The target is a LuxR C-terminal-related transcriptional regulator from Kitasatospora, possibly a single domain of it: MPDGKNDHSLVDKAGAAMSMVYPNRIGLDEHQVKVLALLATGMTLSQAATVLKHSVQTVTYTVRRLVARFEIKGDRAQLIHEAYCAGVITPRAPLHAPPADITPRRREVLRMVASGQSYSAIAQCLQISVDSVLSHVEALRRDLGARSRVELVSAAWSHRLLGPGDGPWQPASSVWRPSATTTR

The starting design is a 92-residue minibinder: MAELLRLIRNKPADLQQLKARLARMYPELEEAIKRGDAGSPKTARMAAELVDVADAVGYGEGPFKDLVNELFDEVLEARRKKREEEGEEEEE

Predicted structure:
Amino acid sequence: MPDGKNDHSLVDKAGAAMSMVYPNRIGLDEHQVKVLALLATGMTLSQAATVLKHSVQTVTYTVRRLVARFEIKGDRAQLIHEAYCAGVITPRAPLHAPPADITPRRREVLRMVASGQSYSAIAQCLQISVDSVLSHVEALRRDLGARSRVELVSAAWSHRLLGPGDGPWQPASSVWRPSATTTR
Amino acid sequence: MAELLRLIRNKPADLQQLKARLARMYPELEEAIKRGDAGSPKTARMAAELVDVADAVGYGEGPFKDLVNELFDEVLEARRKKREEEGEEEEE
Repeated sequence: MPDGKNDHSLVDKAGAAMSMVYPNRIGLDEHQVKVLALLATGMTLSQAATVLKHSVQTVTYTVRRLVARFEIKGDRAQLIHEAYCAGVITPRAPLHAPPADITPRRREVLRMVASGQSYSAIAQCLQISVDSVLSHVEALRRDLGARSRVELVSAAWSHRLLGPGDGPWQPASSVWRPSATTTR
Repeated sequence: MAELLRLIRNKPADLQQLKARLARMYPELEEAIKRGDAGSPKTARMAAELVDVADAVGYGEGPFKDLVNELFDEVLEARRKKREEEGEEEEE
């Protein structure tokens, strides 16, 4: 990042997000896609509302409808991950070389974050302390240059650490059983 | 995690208990940050729990979650800075 205008460059982030976006693959309208693209850059709802010249209430309503449409529980990082999976937004090319040596444990944490798992749930699933989960998240955010949970997911997509085959993480003790026979 | 799943599925009375818990936790976390306590393991657990409770009450889609996330991000940054100042890492 040569110019150093990260937190004060909402206009630059908005422009970058719009240039990366299109097509409408699952019937989302242009407003819905724009909201997803802006949030994928790590914007708050208030910041996205400012860029779109809408109320925060309008953007909030849009997010609620998107959460229902994607059939998820309202985690914003998961919403953005699902939007990438569906192809309604496209990850930006990374600005830096990929980080060396993301450990298997940290890749596992990354997938669970993208699947909408809370840090407490991750700690329980991995049988480690919440403090340890947060240390993994800190390392991931440092290595990927992310300042938020959503930015972490977006950066992971940019570096191909997440992709369409990275559906919700399913530990061995998960209630998610092989459902190939039940989906019929 | 079982407690959170149960609370998410529960009746409005349980939702009011979660909202009351959230109302106590948010200013407590703010005060811990102001005291310079943002880098402690206790503050980290409080921040993670605040995020979970905000989601359980259904605020994850709205603007209050942005405020919660900002506090959480401050805690993570403070933890990172403290670890760098000490020159050590905790691998598990």

The site is mostly helical. One patch, including target residues T44, L45, R64, V67 and R76, meets a binder loop and the start of the binder's helix 4. Another, including target Y119, S120, L134, E138 and R141, meets helix 3 and later turns of helix 4.

All structures and binding outcomes here are computational predictions, not assay results. Each trial mutates the template, meaning the best design so far, and is compared with it.

## Trial 1

What does K34E+G62S+E90D do, across helix 2, the loop and the tail?

It is predicted to destabilize the complex greatly, and no reliable binding arrangement emerges. The backbone of binder G62 hydrogen-bonds to target R76 in the template. Serine may disfavor the necessary loop shape, though the mutations cannot be separated.

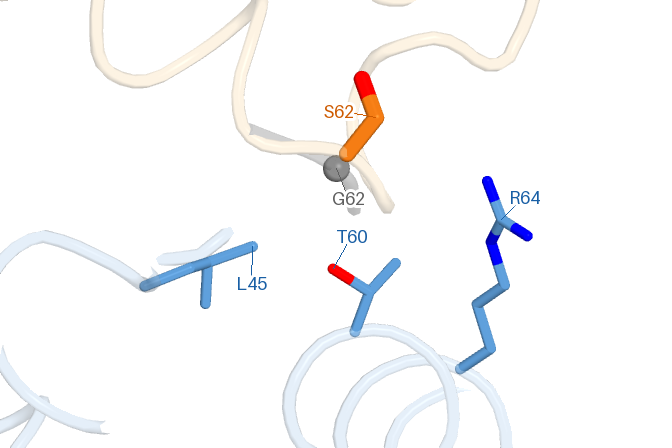
G62S overlaid on the template's pose, with the old residue gray, the new one orange and target L45, T60 and R64 blue. These views use one predicted model apiece and draw its polar contacts as dashes; the discussion ignores those that don't recur across predictions.

## Trial 2

How does D66A, early in helix 4, fare?

This variant is expected to be a much weaker binder and cannot be placed with confidence. Binder D66 rests against target T44, hydrogen-bonds to the L45 backbone and forms a salt bridge with R76. Alanine's methyl group can make neither polar interaction.

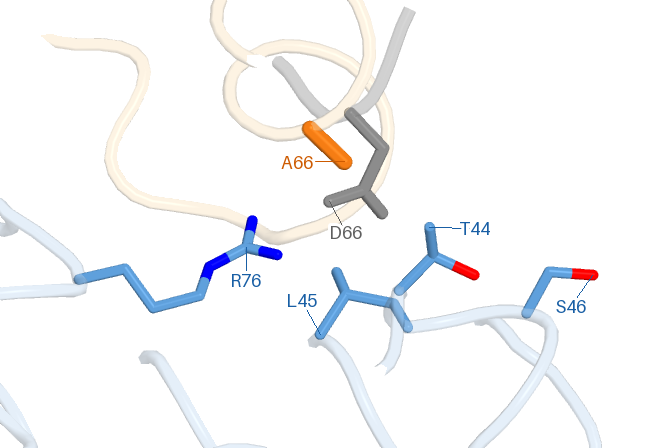
D66A overlaid on the template's pose, with target T44, L45, S46 and R76.

## Trial 3

What about D66E, which lengthens the acid by one carbon?

Strong destabilization of the complex is predicted. Glutamate still pairs with target R76 but leaves T44 and L45. The binder shifts, separating its G60 from target R76 and its P63 from target V56. Length apparently matters alongside charge.

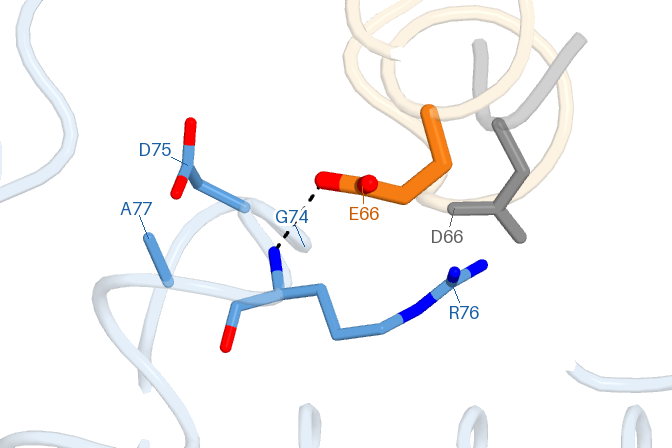
D66E in the variant's pose, with target G74, D75 and R76.

## Trial 4

What follows from N69E+E90P+E91D, in helix 4 and the tail?

The result is expected to be a stronger binder and becomes the template. Binder position 91 trades a salt bridge with target R106 for packing and a hydrogen bond at S135. Binder R83 also bonds to S135, giving up target E138 but escaping the like charge of R142. The new E69 only grazes target R149, and P90 has no lasting contact. No single mutation can be credited.

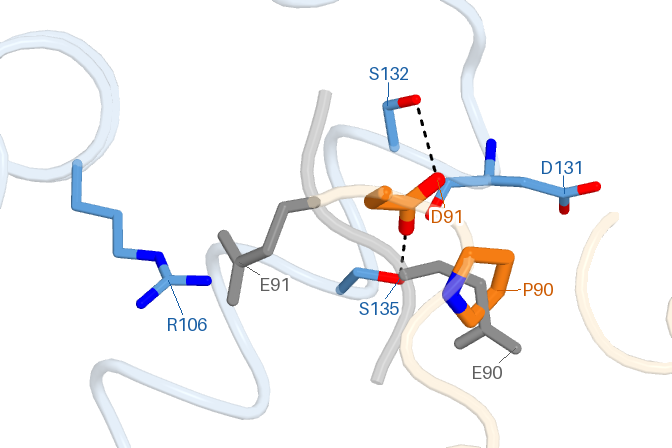
E91D and E90P with target R106, D131, S132 and S135.

## Trial 5

How does the complex respond to E61F+L76F+R80G, in the loop and helix 4?

The combination is predicted to destabilize it. The phenylalanines add contacts with target V63 and V137, and the new glycine's backbone bonds to target E138. However, the salt bridge to target R64 disappears, as does binder G60's bond to target R76. Extra packing seemingly fails to repay these losses.

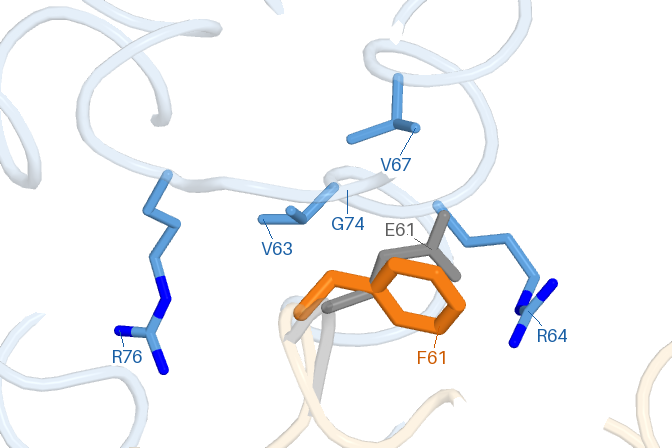
E61F with target V63, R64, V67 and G74.

## Trial 6

What happens with R9I+P63F+E77Y, in helices 1 and 4?

A far weaker binder is expected, with no dependable placement. Of these positions, only P63 steadily touches the target, at V56. Replacing a compact, rigid helix starter with a bulky ring is a plausible but unisolated cause.

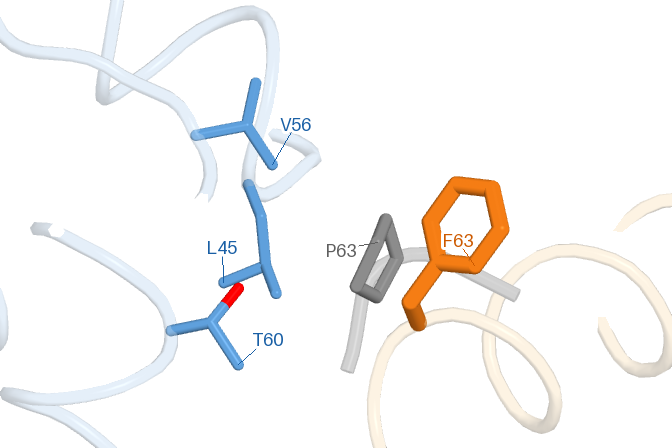
P63F overlaid on the template's pose, with target L45, V56 and T60.

## Trial 7

Does the hydrophobic mutation D66L help or hurt in helix 4?

It is predicted to destabilize the complex. Leucine lies against target L45, T60 and V63 and bonds to R76 through its backbone, but the salt bridge is gone. The binder shifts, bringing its Y59 onto target V67, D75 and R76, which may partly compensate.

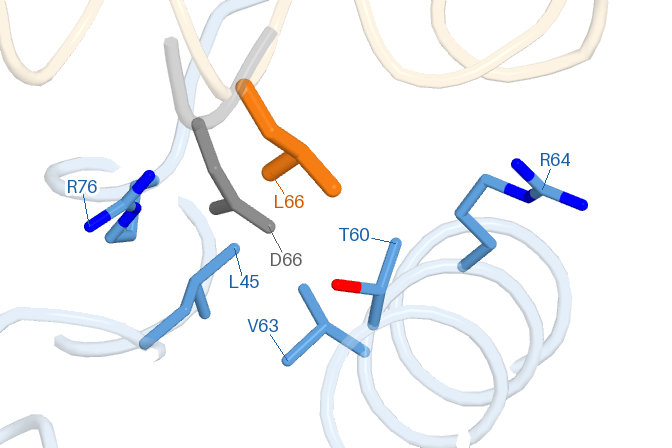
D66L in the variant's pose, with target L45, T60, V63 and R76.

## Trial 8

What is the effect of R80Y, late in helix 4?

The design is expected to be a much weaker binder. Arginine only brushes target E138 and R142, whereas tyrosine settles against R142. Packing is lost between binder E61 and target G74, and between binder D91 and target S135. These modest changes do not explain so large an effect.

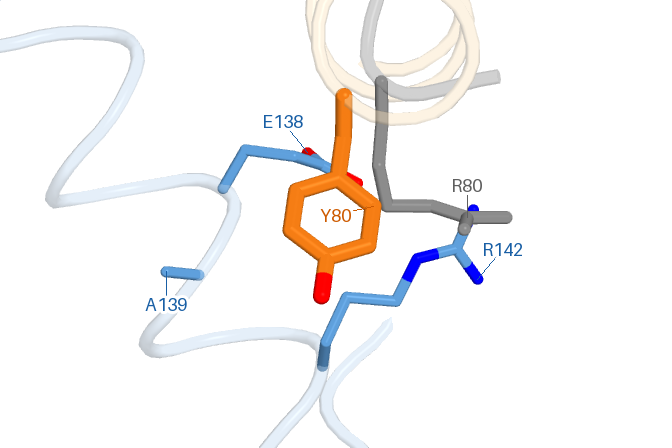
R80Y with target E138, A139 and R142.

## Trial 9

What comes of adding a methyl group to the loop with G58A?

The complex is predicted to be greatly destabilized, and the binder's position becomes uncertain. Binder G58 has no steady target contact, so the cause may be conformational: glycine allows backbone angles that alanine resists.

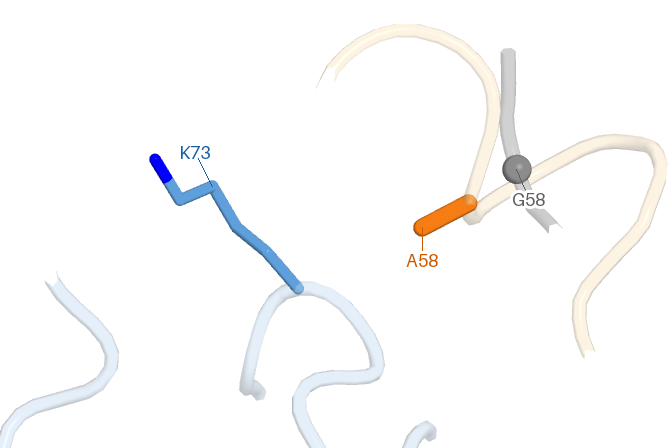
G58A overlaid on the template's pose, with target K73.

## Trial 10

How does the loop's charge reversal E61K turn out?

A much weaker binder is expected. Lysine keeps the packing against target R64, V67 and G74 but loses the R64 salt bridge. Although binder K65 and R83 gain salt bridges elsewhere, a positive charge beside that arginine appears costly.

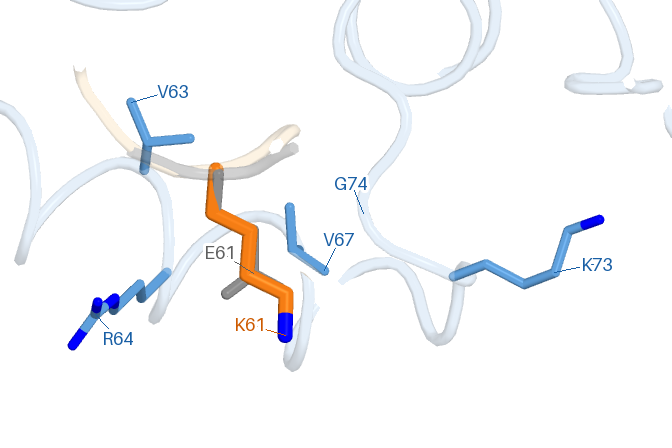
E61K with target R64, V67, K73 and G74.

## Trial 11

Where does D73N+L76I+R79Q, all in helix 4, lead?

It is predicted to destabilize the complex severely. Binder N73 replaces a salt bridge to target R141 with hydrogen bonds to R141 and the R147 backbone. Isoleucine keeps target E138 but loses L134 and R141, while glutamine drops the arginine's links to target D131, S135 and E138. Each loss may contribute.

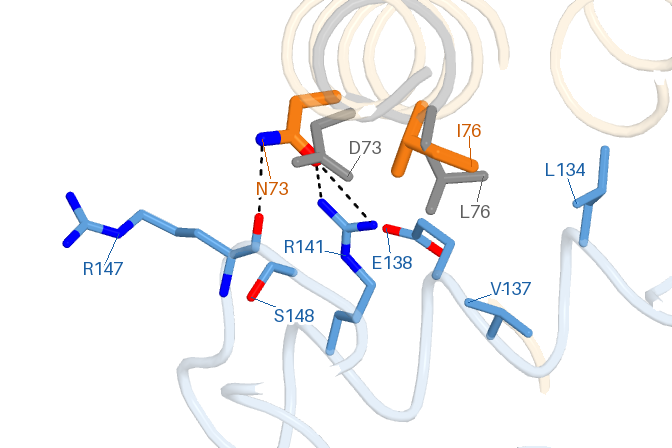
L76I and D73N with target L134, E138, R141 and R147.

## Trial 12

What does E69Y+F72N+L76M do along the same helix?

The variant is expected to be a far weaker binder. Tyrosine reaches target D75 and R149, and methionine adds target Y119 and V137. Asparagine, however, barely reaches target Y119, where phenylalanine covers both Y119 and L134, and the binder shifts. Losing that ring may outweigh the gains.

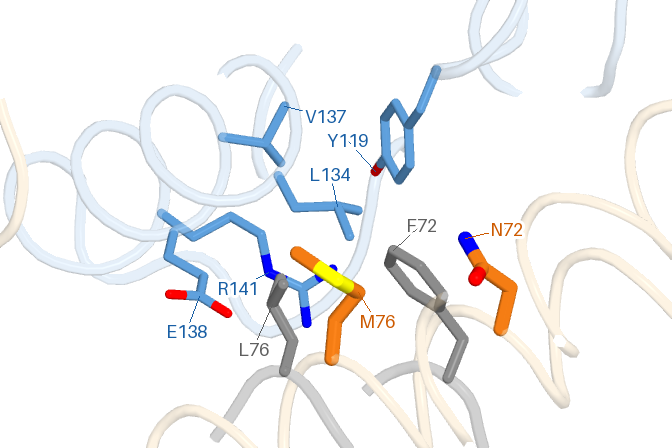
L76M and F72N with target Y119, L134, V137 and E138.

## Trial 13

How does helix 3 take A44P+R45F+D52E?

Heavy destabilization is predicted, with no trustworthy model of the complex. In the template, binder A44 and R45 skim target L134 and D131, and binder D52 hydrogen-bonds to target S120. Proline within a helix breaks backbone hydrogen bonding, making it a reasonable suspect.

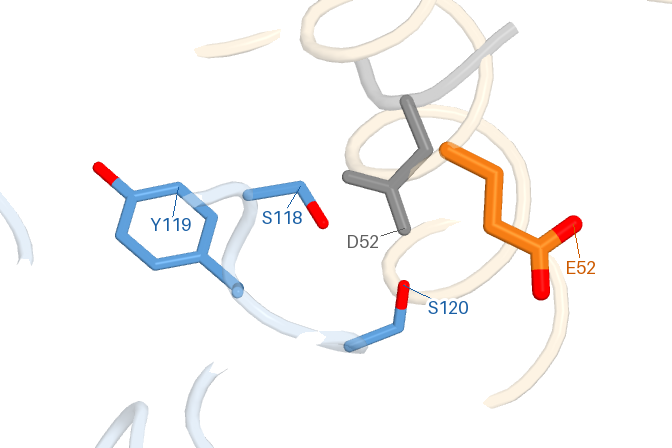
D52E overlaid on the template's pose, with target S118, Y119 and S120.

## Trial 14

What results from D66V, a short, branched side chain in helix 4?

Valine is expected to give a much weaker binder. It touches target L45 but makes none of aspartate's polar bonds. The binder shifts and its E61 loses target R64. Binder E69 now pairs with target R76, apparently an inadequate substitute.

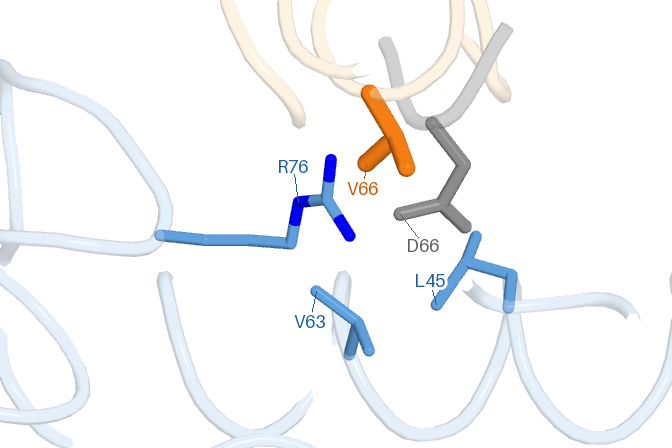
D66V in the variant's pose, with target L45, V63 and R76.

## Trial 15

How does G60N+L76R+R80Q, in the loop and helix 4, compare with the template?

It is predicted to destabilize the complex sharply, leaving the docking unresolved. The template's G60 backbone bonds to target R76, and its L76 lies on target L134, E138 and R141. An altered loop or a positive charge near R141 could be responsible.

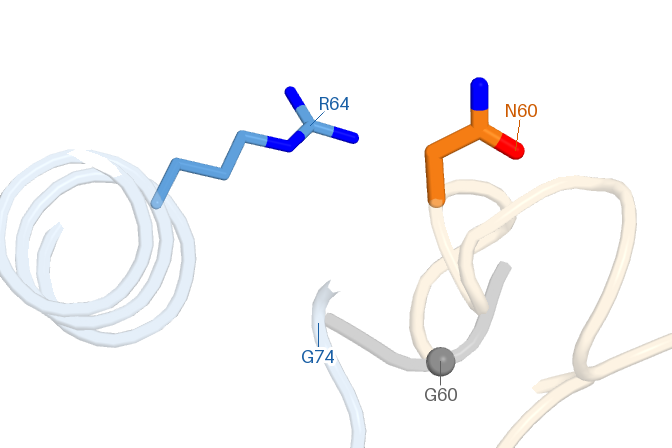
G60N overlaid on the template's pose, with target R64 and G74.

## Trial 16

What does R79N alone do in helix 4?

A far weaker binder is expected. Arginine hydrogen-bonds to target S135 and the D131 backbone and forms a salt bridge with E138. Asparagine, neutral and probably too short, holds none of these. Binder L76 also loses contact with target E138.

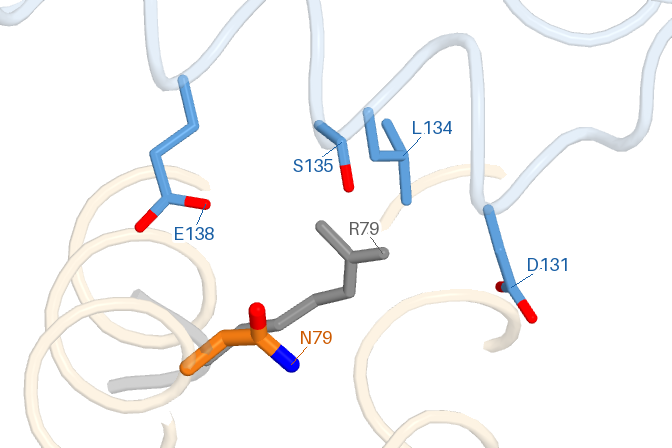
R79N with target D131, L134, S135 and E138.

## Trial 17

What is the outcome of E61W+F72I+L76K, spanning the loop and helix 4?

The set is predicted to destabilize the complex greatly, and no convincing fit is found. It removes the acid paired with target R64 and both side chains that rest on target L134, so the blame cannot be apportioned.

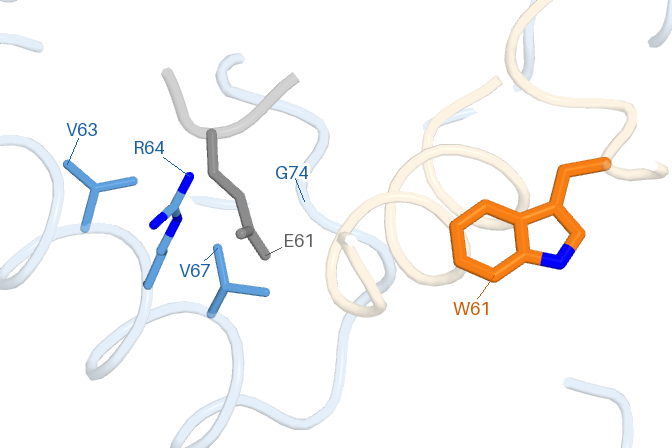
E61W overlaid on the template's pose, with target V63, R64, V67 and G74.

## Trial 18

How does D52E fare on its own in helix 3?

It is predicted to stabilize the complex and is kept. Glutamate retains the hydrogen bond to target S120 and adds packing against S118, presumably through its longer reach. Binder R83 regains its salt bridge with target E138, while binder D91 stops packing against target S135. The result of trial 13 therefore probably stems from A44P, R45F or the combination.

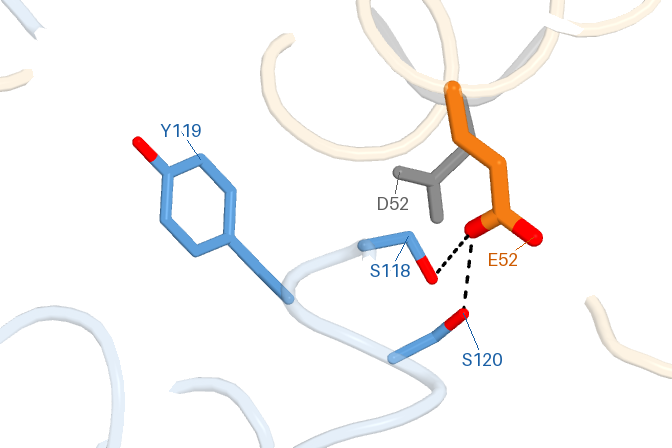
D52E with target S118, Y119 and S120.

## What the target wants

The best design overall carries D52E+N69E+E90P+E91D and is expected to be a stronger binder than the start, with a confidently modelled interface: MAELLRLIRNKPADLQQLKARLARMYPELEEAIKRGDAGSPKTARMAAELVEVADAVGYGEGPFKDLVEELFDEVLEARRKKREEEGEEPDE

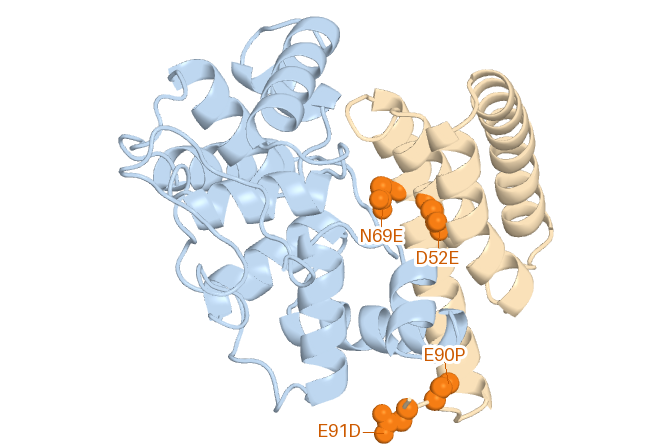
The final complex, with the target pale blue, the binder pale orange and side chains that differ from the start as orange spheres.

At the first patch, the predictions favor acids facing arginines: binder E61 for target R64, and binder D66 for target R76. Aspartate at 66 also reaches the target's L45 backbone and is preferred over alanine, glutamate, leucine and valine. Binder G58 is worth keeping, as probably are G60, G62 and P63, which change only in combinations.

At the second patch, they favor a long, positive binder R79 against target D131, S135 and E138, and binder E52 beside target S118 and S120. Combined mutations also suggest keeping the binder's hydrophobic F72 and L76 over target L134, and its acidic D73 opposite target R141.

The predictions argue against trading salt bridges for hydrophobic packing, against lysine at binder position 61 or tyrosine at 80, and tentatively against proline within helix 3.